# Shaping a minibinder against a bacterial Dabb family protein

Target sequence: MTVRHIVLVKVRAEVAESEVSSAMAELGALVGEIPGLLSFVWGRNDSPEEAGKSHTHGFIMEFTDEASRDAYLPDPRHQKAAQGLRAIREAVGGVTIVDFSA

Starting binder, 64 residues: MEVEVSVPGREDQTALARYDPEEKLLYLTDNYGNEWTEEVKLDTPMTEAELRKYGEIALYEFLA

Here is the predicted structure of the unmutated complex.
């Protein structure tokens, strides 16, 4: 079983999609750099079912195991790569994180 | 005023949080040496309870 780390964010309305793509690409570059990080996918929230959409974008990272996920979270490489997304998302309250094994 | 916060389930990563009301910035430093800020626009100085609340949220969001 692997761990899925699911992150939903609310990107500020004035931000261009090219800025989102660049921020997500920085995170995606961690695949192959951080031990146990197997894959990264991201997308815009296109759900027809959520009126007023509380989160505009999301990503999923897959990790070998819980230990790899746990080591990733405080890793300086992760924190440096996340700066772009942090700068464009809504401050305080714009992030939801869901992790599970499957 | 400076408080230490953590997120339930991730107690191995803690952060010290302080708020500058003139800048309206929450400053955080975790126990791994990471430093960052979050904007928190308040009309009044932040109470200790508010600092703990916003600090925990900021650390939670930082873990993404």
């Amino acid at each position: 079983m692997t761990v899925r780390h699911i992150v939903l964010v609310k990107v500020r309305a004035e931000v261009a999609e090219s800025e989102v793509s660049s921020a997500m690409a920085e995170l995606g570059a961690l695949v192959g750099e951080i031990p146990g990080l197997l894959s990264f996918v991201w997308g815009r929230n296109d759900s027809p079912e959520e009126a007023g959409k509380s989160h505009t974008h999301g990503f999923i990272m897959e990790f070998t195991d819980e230990a790899s996920r746990d080591a990733y979270l405080p890793d300086p490489r992760h924190q440096k790569a996340a700066q772009g997304l942090r700068a464009i998302r809504e401050a305080v309250g714009g992030v939801t994180i869901v992790d599970f094994s499957a | 005023m400076e408080v230490e916060v953590s997120v339930p389930g991730r107690e191995d990563q803690t952060a010290l949080a302080r708020y500058d009301p003139e800048e309206k910035l929450l400053y955080l430093t975790d126990n791994y040496g990471n430093e960052w800020t979050e904007e928190v626009k308040l009309d009044t100085p932040m109470t200790e309870a508010e600092l703990r609340k916003y600090g925990e949220i900021a650390l939670y969001e930082f873990l993404a």

The site on this Dabb family protein included a helical region around Asp70, Leu73, Gln79 and Arg86, a loop from Arg89 to Gly94, and strands carrying Val7, Val95 and Ile97. The binder met it with its C-terminal helix, its fourth strand and several loops. All structures and binding changes here came from a computational model, and none was measured.

## The binder's loops and helix

The first candidate combined R10K and I57V. Binder Arg10 had formed a salt bridge with target Asp70, hydrogen-bonded to its backbone and touched Leu73, close to the like charge of Arg69. Binder Ile57 had rested on target Val92. Affinity was expected to stay about the same, so the starting design remained the running best. Lys10 touched Asp70 and Leu73 without the polar bonds, and Val57 still reached Val92, suggesting some tolerance for conservative replacements.

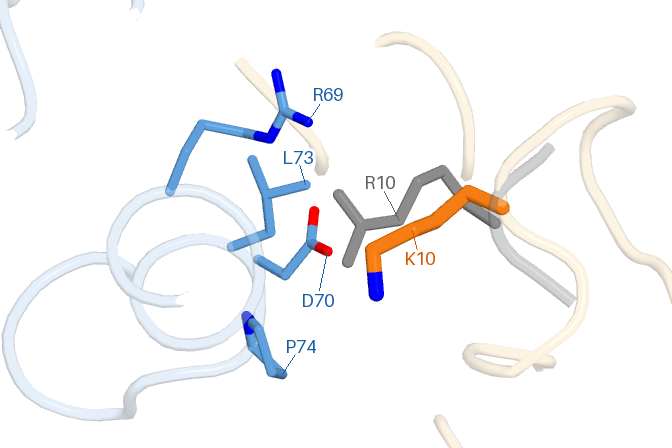
R10K beside target Arg69, Asp70 and Leu73, with the old side chain gray, the new one orange and target residues blue. The close-ups each come from a single predicted structure, whose polar contacts are dashed; only those that persist from model to model count as bonds in the text.

Next came R10V, Q13M and E61I. Besides Arg10, these replaced binder Gln13, which lay against target Pro74, and Glu61, which paired with target Arg89 and hydrogen-bonded to the backbone of Gly93 and Gly94. The set was expected to reduce affinity. No reliable bound arrangement emerged. Isoleucine cannot make those polar bonds, though its share of the loss was not isolated.

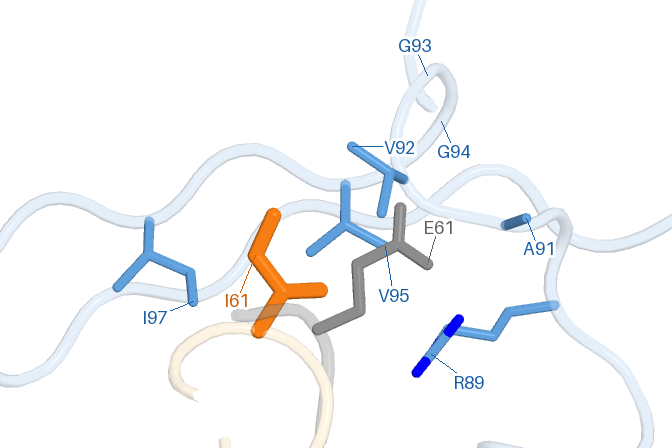
E61I beside target Arg89, Gly93 and Gly94.

Y32N, Y60D and A64Q were tried together. Binder Tyr32 had touched target Pro74, Tyr60 had held target Ile97 through packing and a hydrogen bond to its backbone, and Ala64 had nestled against target Val7 and Ile97. Predicted affinity fell, and the binder's placement became uncertain. Removing two aromatic rings or crowding the terminal alanine's space could each have contributed.

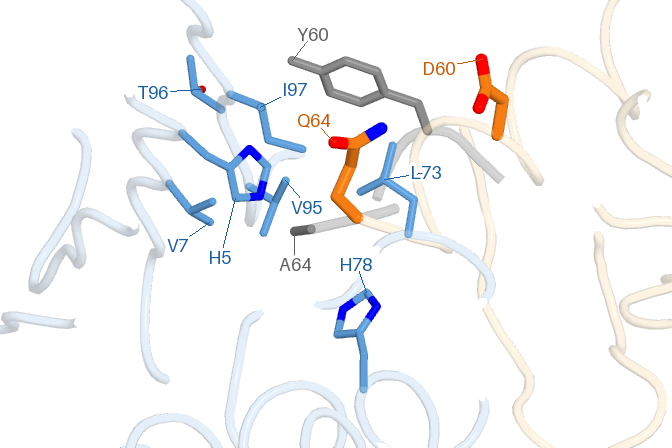
A64Q and Y60D near target Val7, His78 and Ile97.

Another candidate paired E38Y, at the binder's other salt bridge to target Arg89, with Y60F, beside target Ile97. This was expected to reduce affinity, and it gave no trustworthy complex. The missing charge and the missing hydroxyl were both plausible causes.

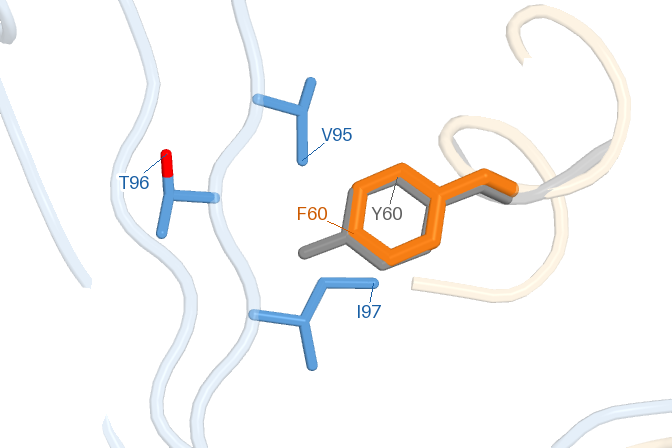
Y60F laid onto the earlier design's pose, with target Val95, Thr96 and Ile97.

E61K alone reversed the charge of the binder residue that joined target Arg89 and the glycine backbone. Lower affinity was expected. There was no dependable structure to inspect, but lysine would probably repel Arg89, and its side chain cannot accept hydrogen bonds from backbone amides.

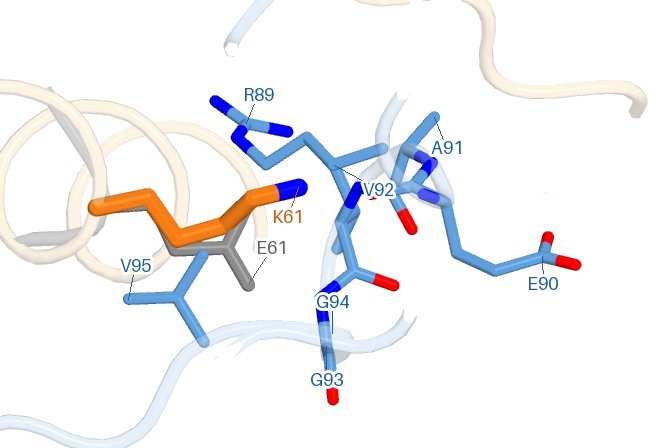
E61K laid onto the earlier design's pose, along target Arg89 to Val95.

R10M, I57P and L63I followed. Binder Arg10 had engaged target Asp70, Ile57 had covered target Val92, and Leu63 had only grazed target His5, Leu73, His78 and Ile97. The candidate was expected to reduce affinity and could not be placed with confidence. Proline may have disrupted the binder's helix, although the other replacements could not be excluded.

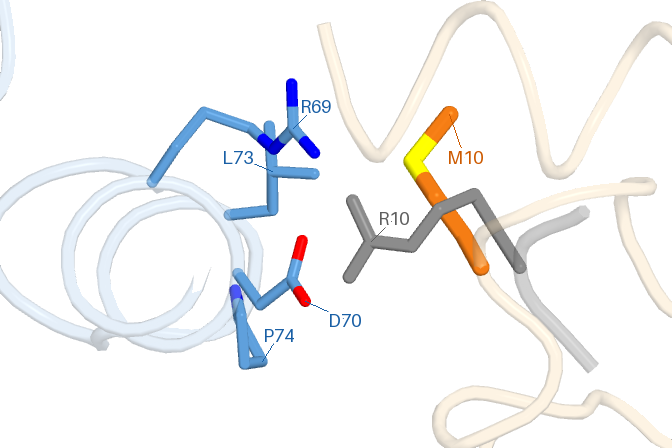
R10M near target Arg69, Asp70 and Leu73.

## The helix end and the target's Arg89 loop

F62E and L63R changed the end of the binder's helix. Phe62 had lain against target Gln79 and Arg86, with its backbone bonded to Gln79, while Leu63 had made only glancing contact. The pair was expected to enhance affinity and became the running best.

Glu62 formed a salt bridge with target Arg86, while Arg63 leaned on target Leu73 and bonded through its backbone to target His5. Elsewhere, binder Trp36 met Arg86, and the backbone of Ala64 bonded to target Tyr72, although Ala64 left Ile97 and Gln13 left Pro74. Charge pairing and a reseated helix end may both have helped, but neither replacement could be credited alone.

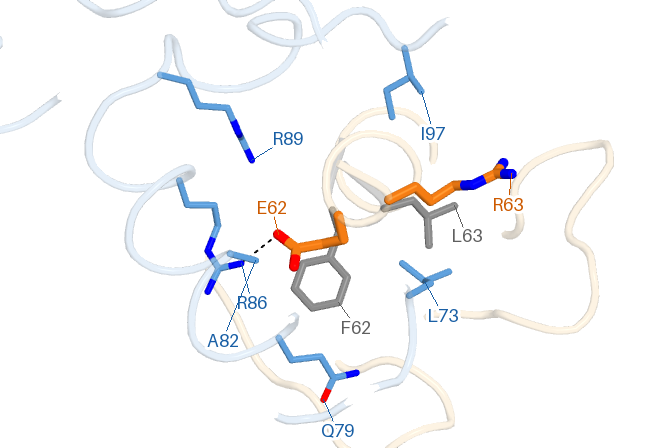
F62E and L63R among target Leu73, Gln79 and Arg86.

On that background came Y32E, E38H and R63F, at binder residues that had contacted target Pro74, Arg89 and Leu73, respectively. A large reduction in affinity was expected, with no well-defined binding mode. Losing the Glu38 salt bridge was one possible reason, alongside the loss of a ring at position 32 and the addition of a rigid one at 63.

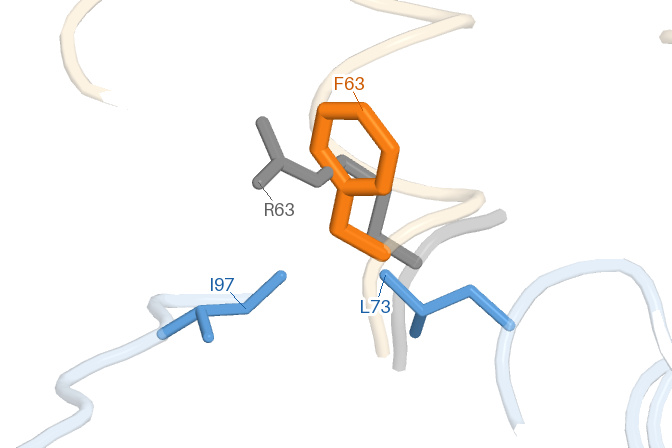
R63F with target Leu73 and Ile97.

E61Q swapped an acid for an amide of similar size. Binder Glu61 had paired with target Arg89, touched Val92 and Val95, and bonded to the backbone of Gly93 and Gly94. This replacement was expected to enhance affinity and was carried forward.

Gln61 gave up the salt bridge and the Val92 contact, but stayed against Arg89 and Val95, kept both glycine bonds and added one to the backbone of target Ala91. Binder Glu62 now paired with Arg89 too. An amide can both donate and accept hydrogen bonds, which probably suited the loop's exposed backbone better than a carboxylate did.

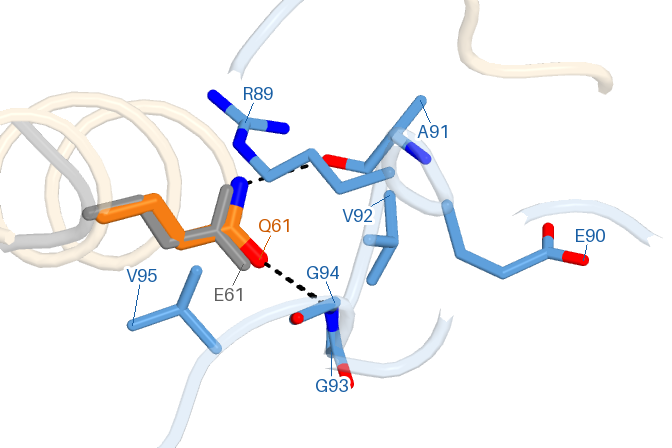
E61Q beside target Arg89, Ala91, Gly93 and Gly94.

## Around target Leu73

V3I and Q13L altered two binder residues that had no persistent target contact in the running best. Expected affinity was essentially unchanged, and the candidate was set aside. Leu13 reached target Leu73, binder Asn34 bonded to target Gln79, and Arg63 paired with target Asp99. These added contacts did not explain the flat result.

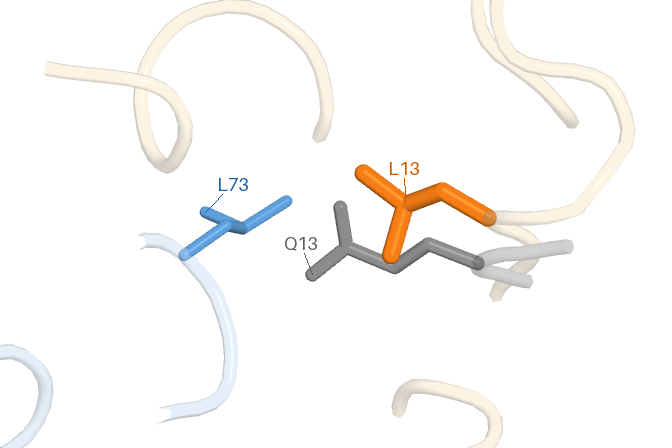
Q13L beside target Leu73.

Q13L was then combined with K41D and E62H. Binder Gln13 and Lys41 had lacked lasting contacts, whereas Glu62 had formed salt bridges with target Arg86 and Arg89. Enhanced affinity was expected, and all three replacements entered the running best.

Leu13 again met target Leu73, Asp41 had no regular partner, and His62 merely brushed target Leu73, His78 and Gln79. The contacts did not account for the gain. Since Q13L had made little difference alongside V3I, the other replacements or the combination may have mattered. The salt bridges from position 62 were evidently dispensable here.

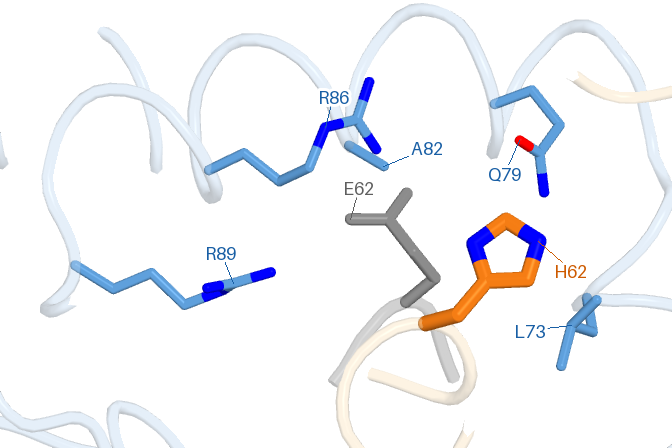
E62H among target Leu73, Gln79, Arg86 and Arg89.

## The fourth strand and the C-terminus

E38G removed the side chain that paired the binder's fourth strand with target Arg89. On its own, it was expected to reduce affinity sharply, and no convincing complex was obtained. The salt bridge probably mattered, consistent with the losses in candidates carrying tyrosine or histidine there. Glycine may also have loosened the strand.

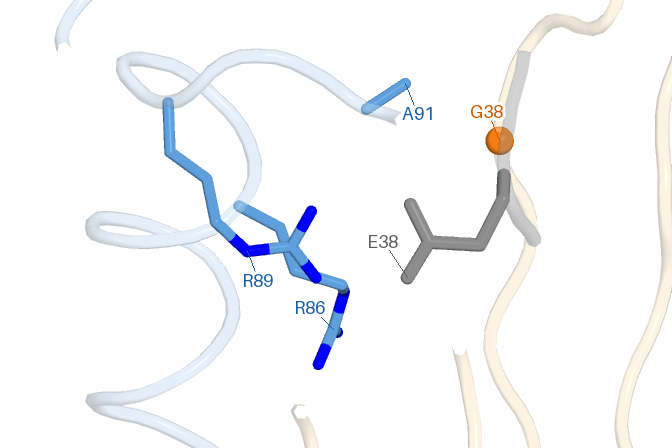
E38G laid onto the earlier design's pose, near target Arg86, Arg89 and Ala91.

H62F and A64R came next. Binder His62 had been only lightly engaged, but Ala64 had fitted against target Val7 and Val95, its backbone bonded to His5 and Tyr72. Predicted affinity dropped steeply, and the bound geometry was unresolved. Phenylalanine had been accommodated at 62 in the starting design, so crowding by Arg64 seemed the likelier cause, though it was not tested alone.

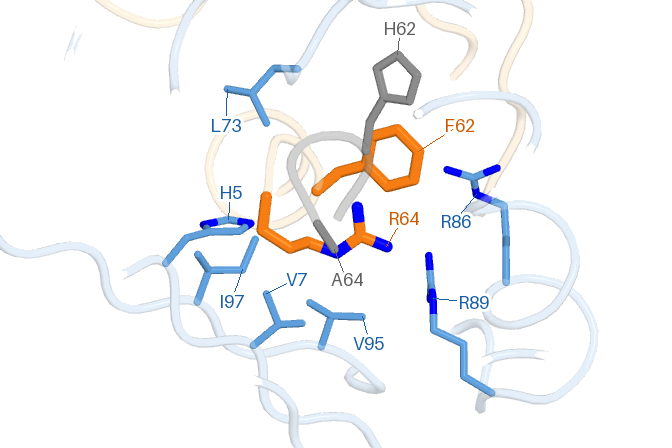
A64R and H62F near target His5, Val7, Arg86 and Val95.

## The target's glycine backbone and Asp70 edge

Q61E restored the acid where binder Gln61 had bonded to the backbone of target Ala91, Gly93 and Gly94. The reversal was expected to reduce affinity. Glu61 bonded to the glycines and to Val95, but lost Ala91 and formed no salt bridge with Arg89. Binder Ala64 also lost its hold on target His5 and Val95. The amide had thus been favored in two backgrounds, plausibly for its ability to donate a hydrogen bond.

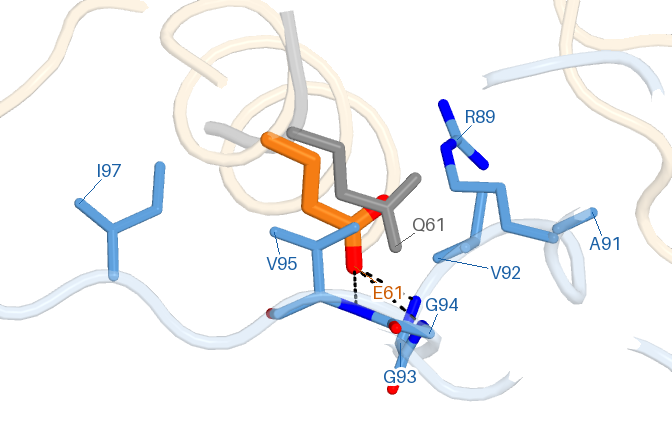
Q61E beside target Ala91, Gly93, Gly94 and Val95.

R10Y, I57F and Q61N replaced the binder residues facing target Asp70, Val92 and the loop backbone, respectively. Together they were expected to reduce affinity greatly. Tyr10 turned to target Arg69, Phe57 stayed on Val92, and binder Leu13 lost Leu73. Asn61 kept the Ala91 bond but neither glycine bond, suggesting that the shorter amide lacked reach. The changes near Leu73 may have been costly as well.

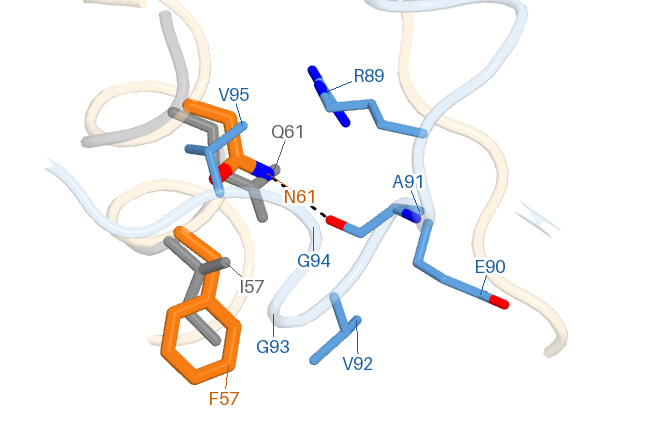
Q61N and I57F along target Arg89 to Val95.

R10E and I57Y again changed the binder's contacts with target Asp70 and Leu73 at one position and Val92 at the other. Much weaker affinity was expected. Glu10 sat near the like charge of Asp70, while Tyr57 spread over Val92 and Gly93. Binder Gln61 lost its Gly93 bond, and Leu13 lost Leu73. Repulsion and crowding of the loop were both reasonable explanations.

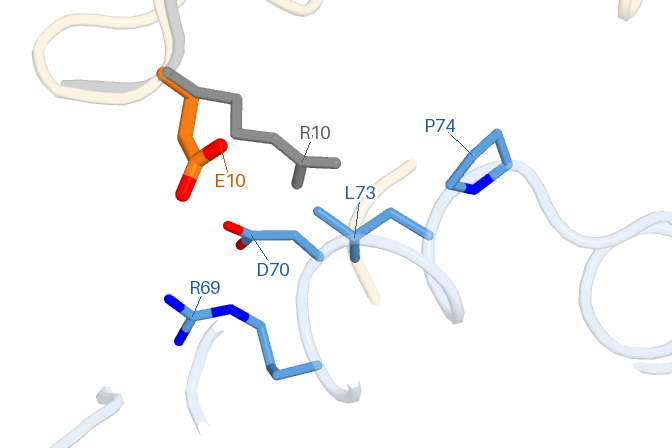
R10E near target Arg69, Asp70 and Leu73.

## The whole interface

The best design overall carried Q13L, K41D, E61Q, F62H and L63R relative to the start. Together these were expected to enhance affinity greatly, and the interface was predicted with confidence.

Final binder: MEVEVSVPGREDLTALARYDPEEKLLYLTDNYGNEWTEEVDLDTPMTEAELRKYGEIALYQHRA

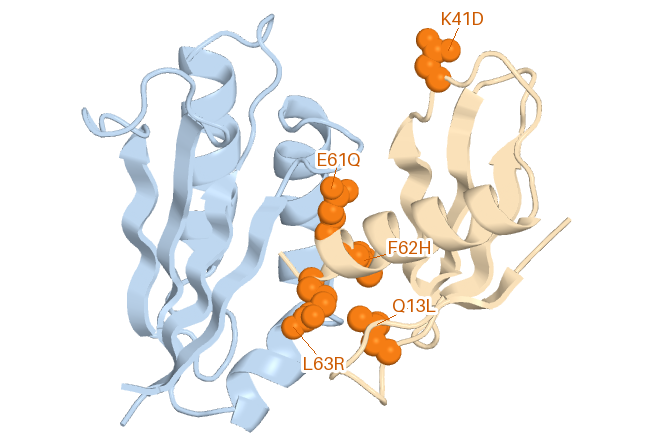
The final complex, with the target pale blue, the binder pale orange and side chains that differ from the start as orange spheres.

The predictions most clearly favored two binder residues at the target's Arg89 loop: glutamate at 38 to pair with the arginine, and glutamine at 61 to bond with the backbone. Single replacements supported both, and argued against glycine at 38 and against glutamate or lysine at 61.

The remaining preferences rested on combined replacements and modelled contacts. They favored a long basic residue at binder position 10 near target Asp70, a compact aliphatic one at 57 on Val92, and tyrosines at 32 and 60 against Pro74 and Ile97. Binder Leu13 and Arg63 covered target Leu73, and a small Ala64 fitted against Val7, while position 62 needed no salt bridge. Candidates with an acid at 10, proline or an aromatic ring at 57, or a large side chain at 64 were all expected to bind more weakly.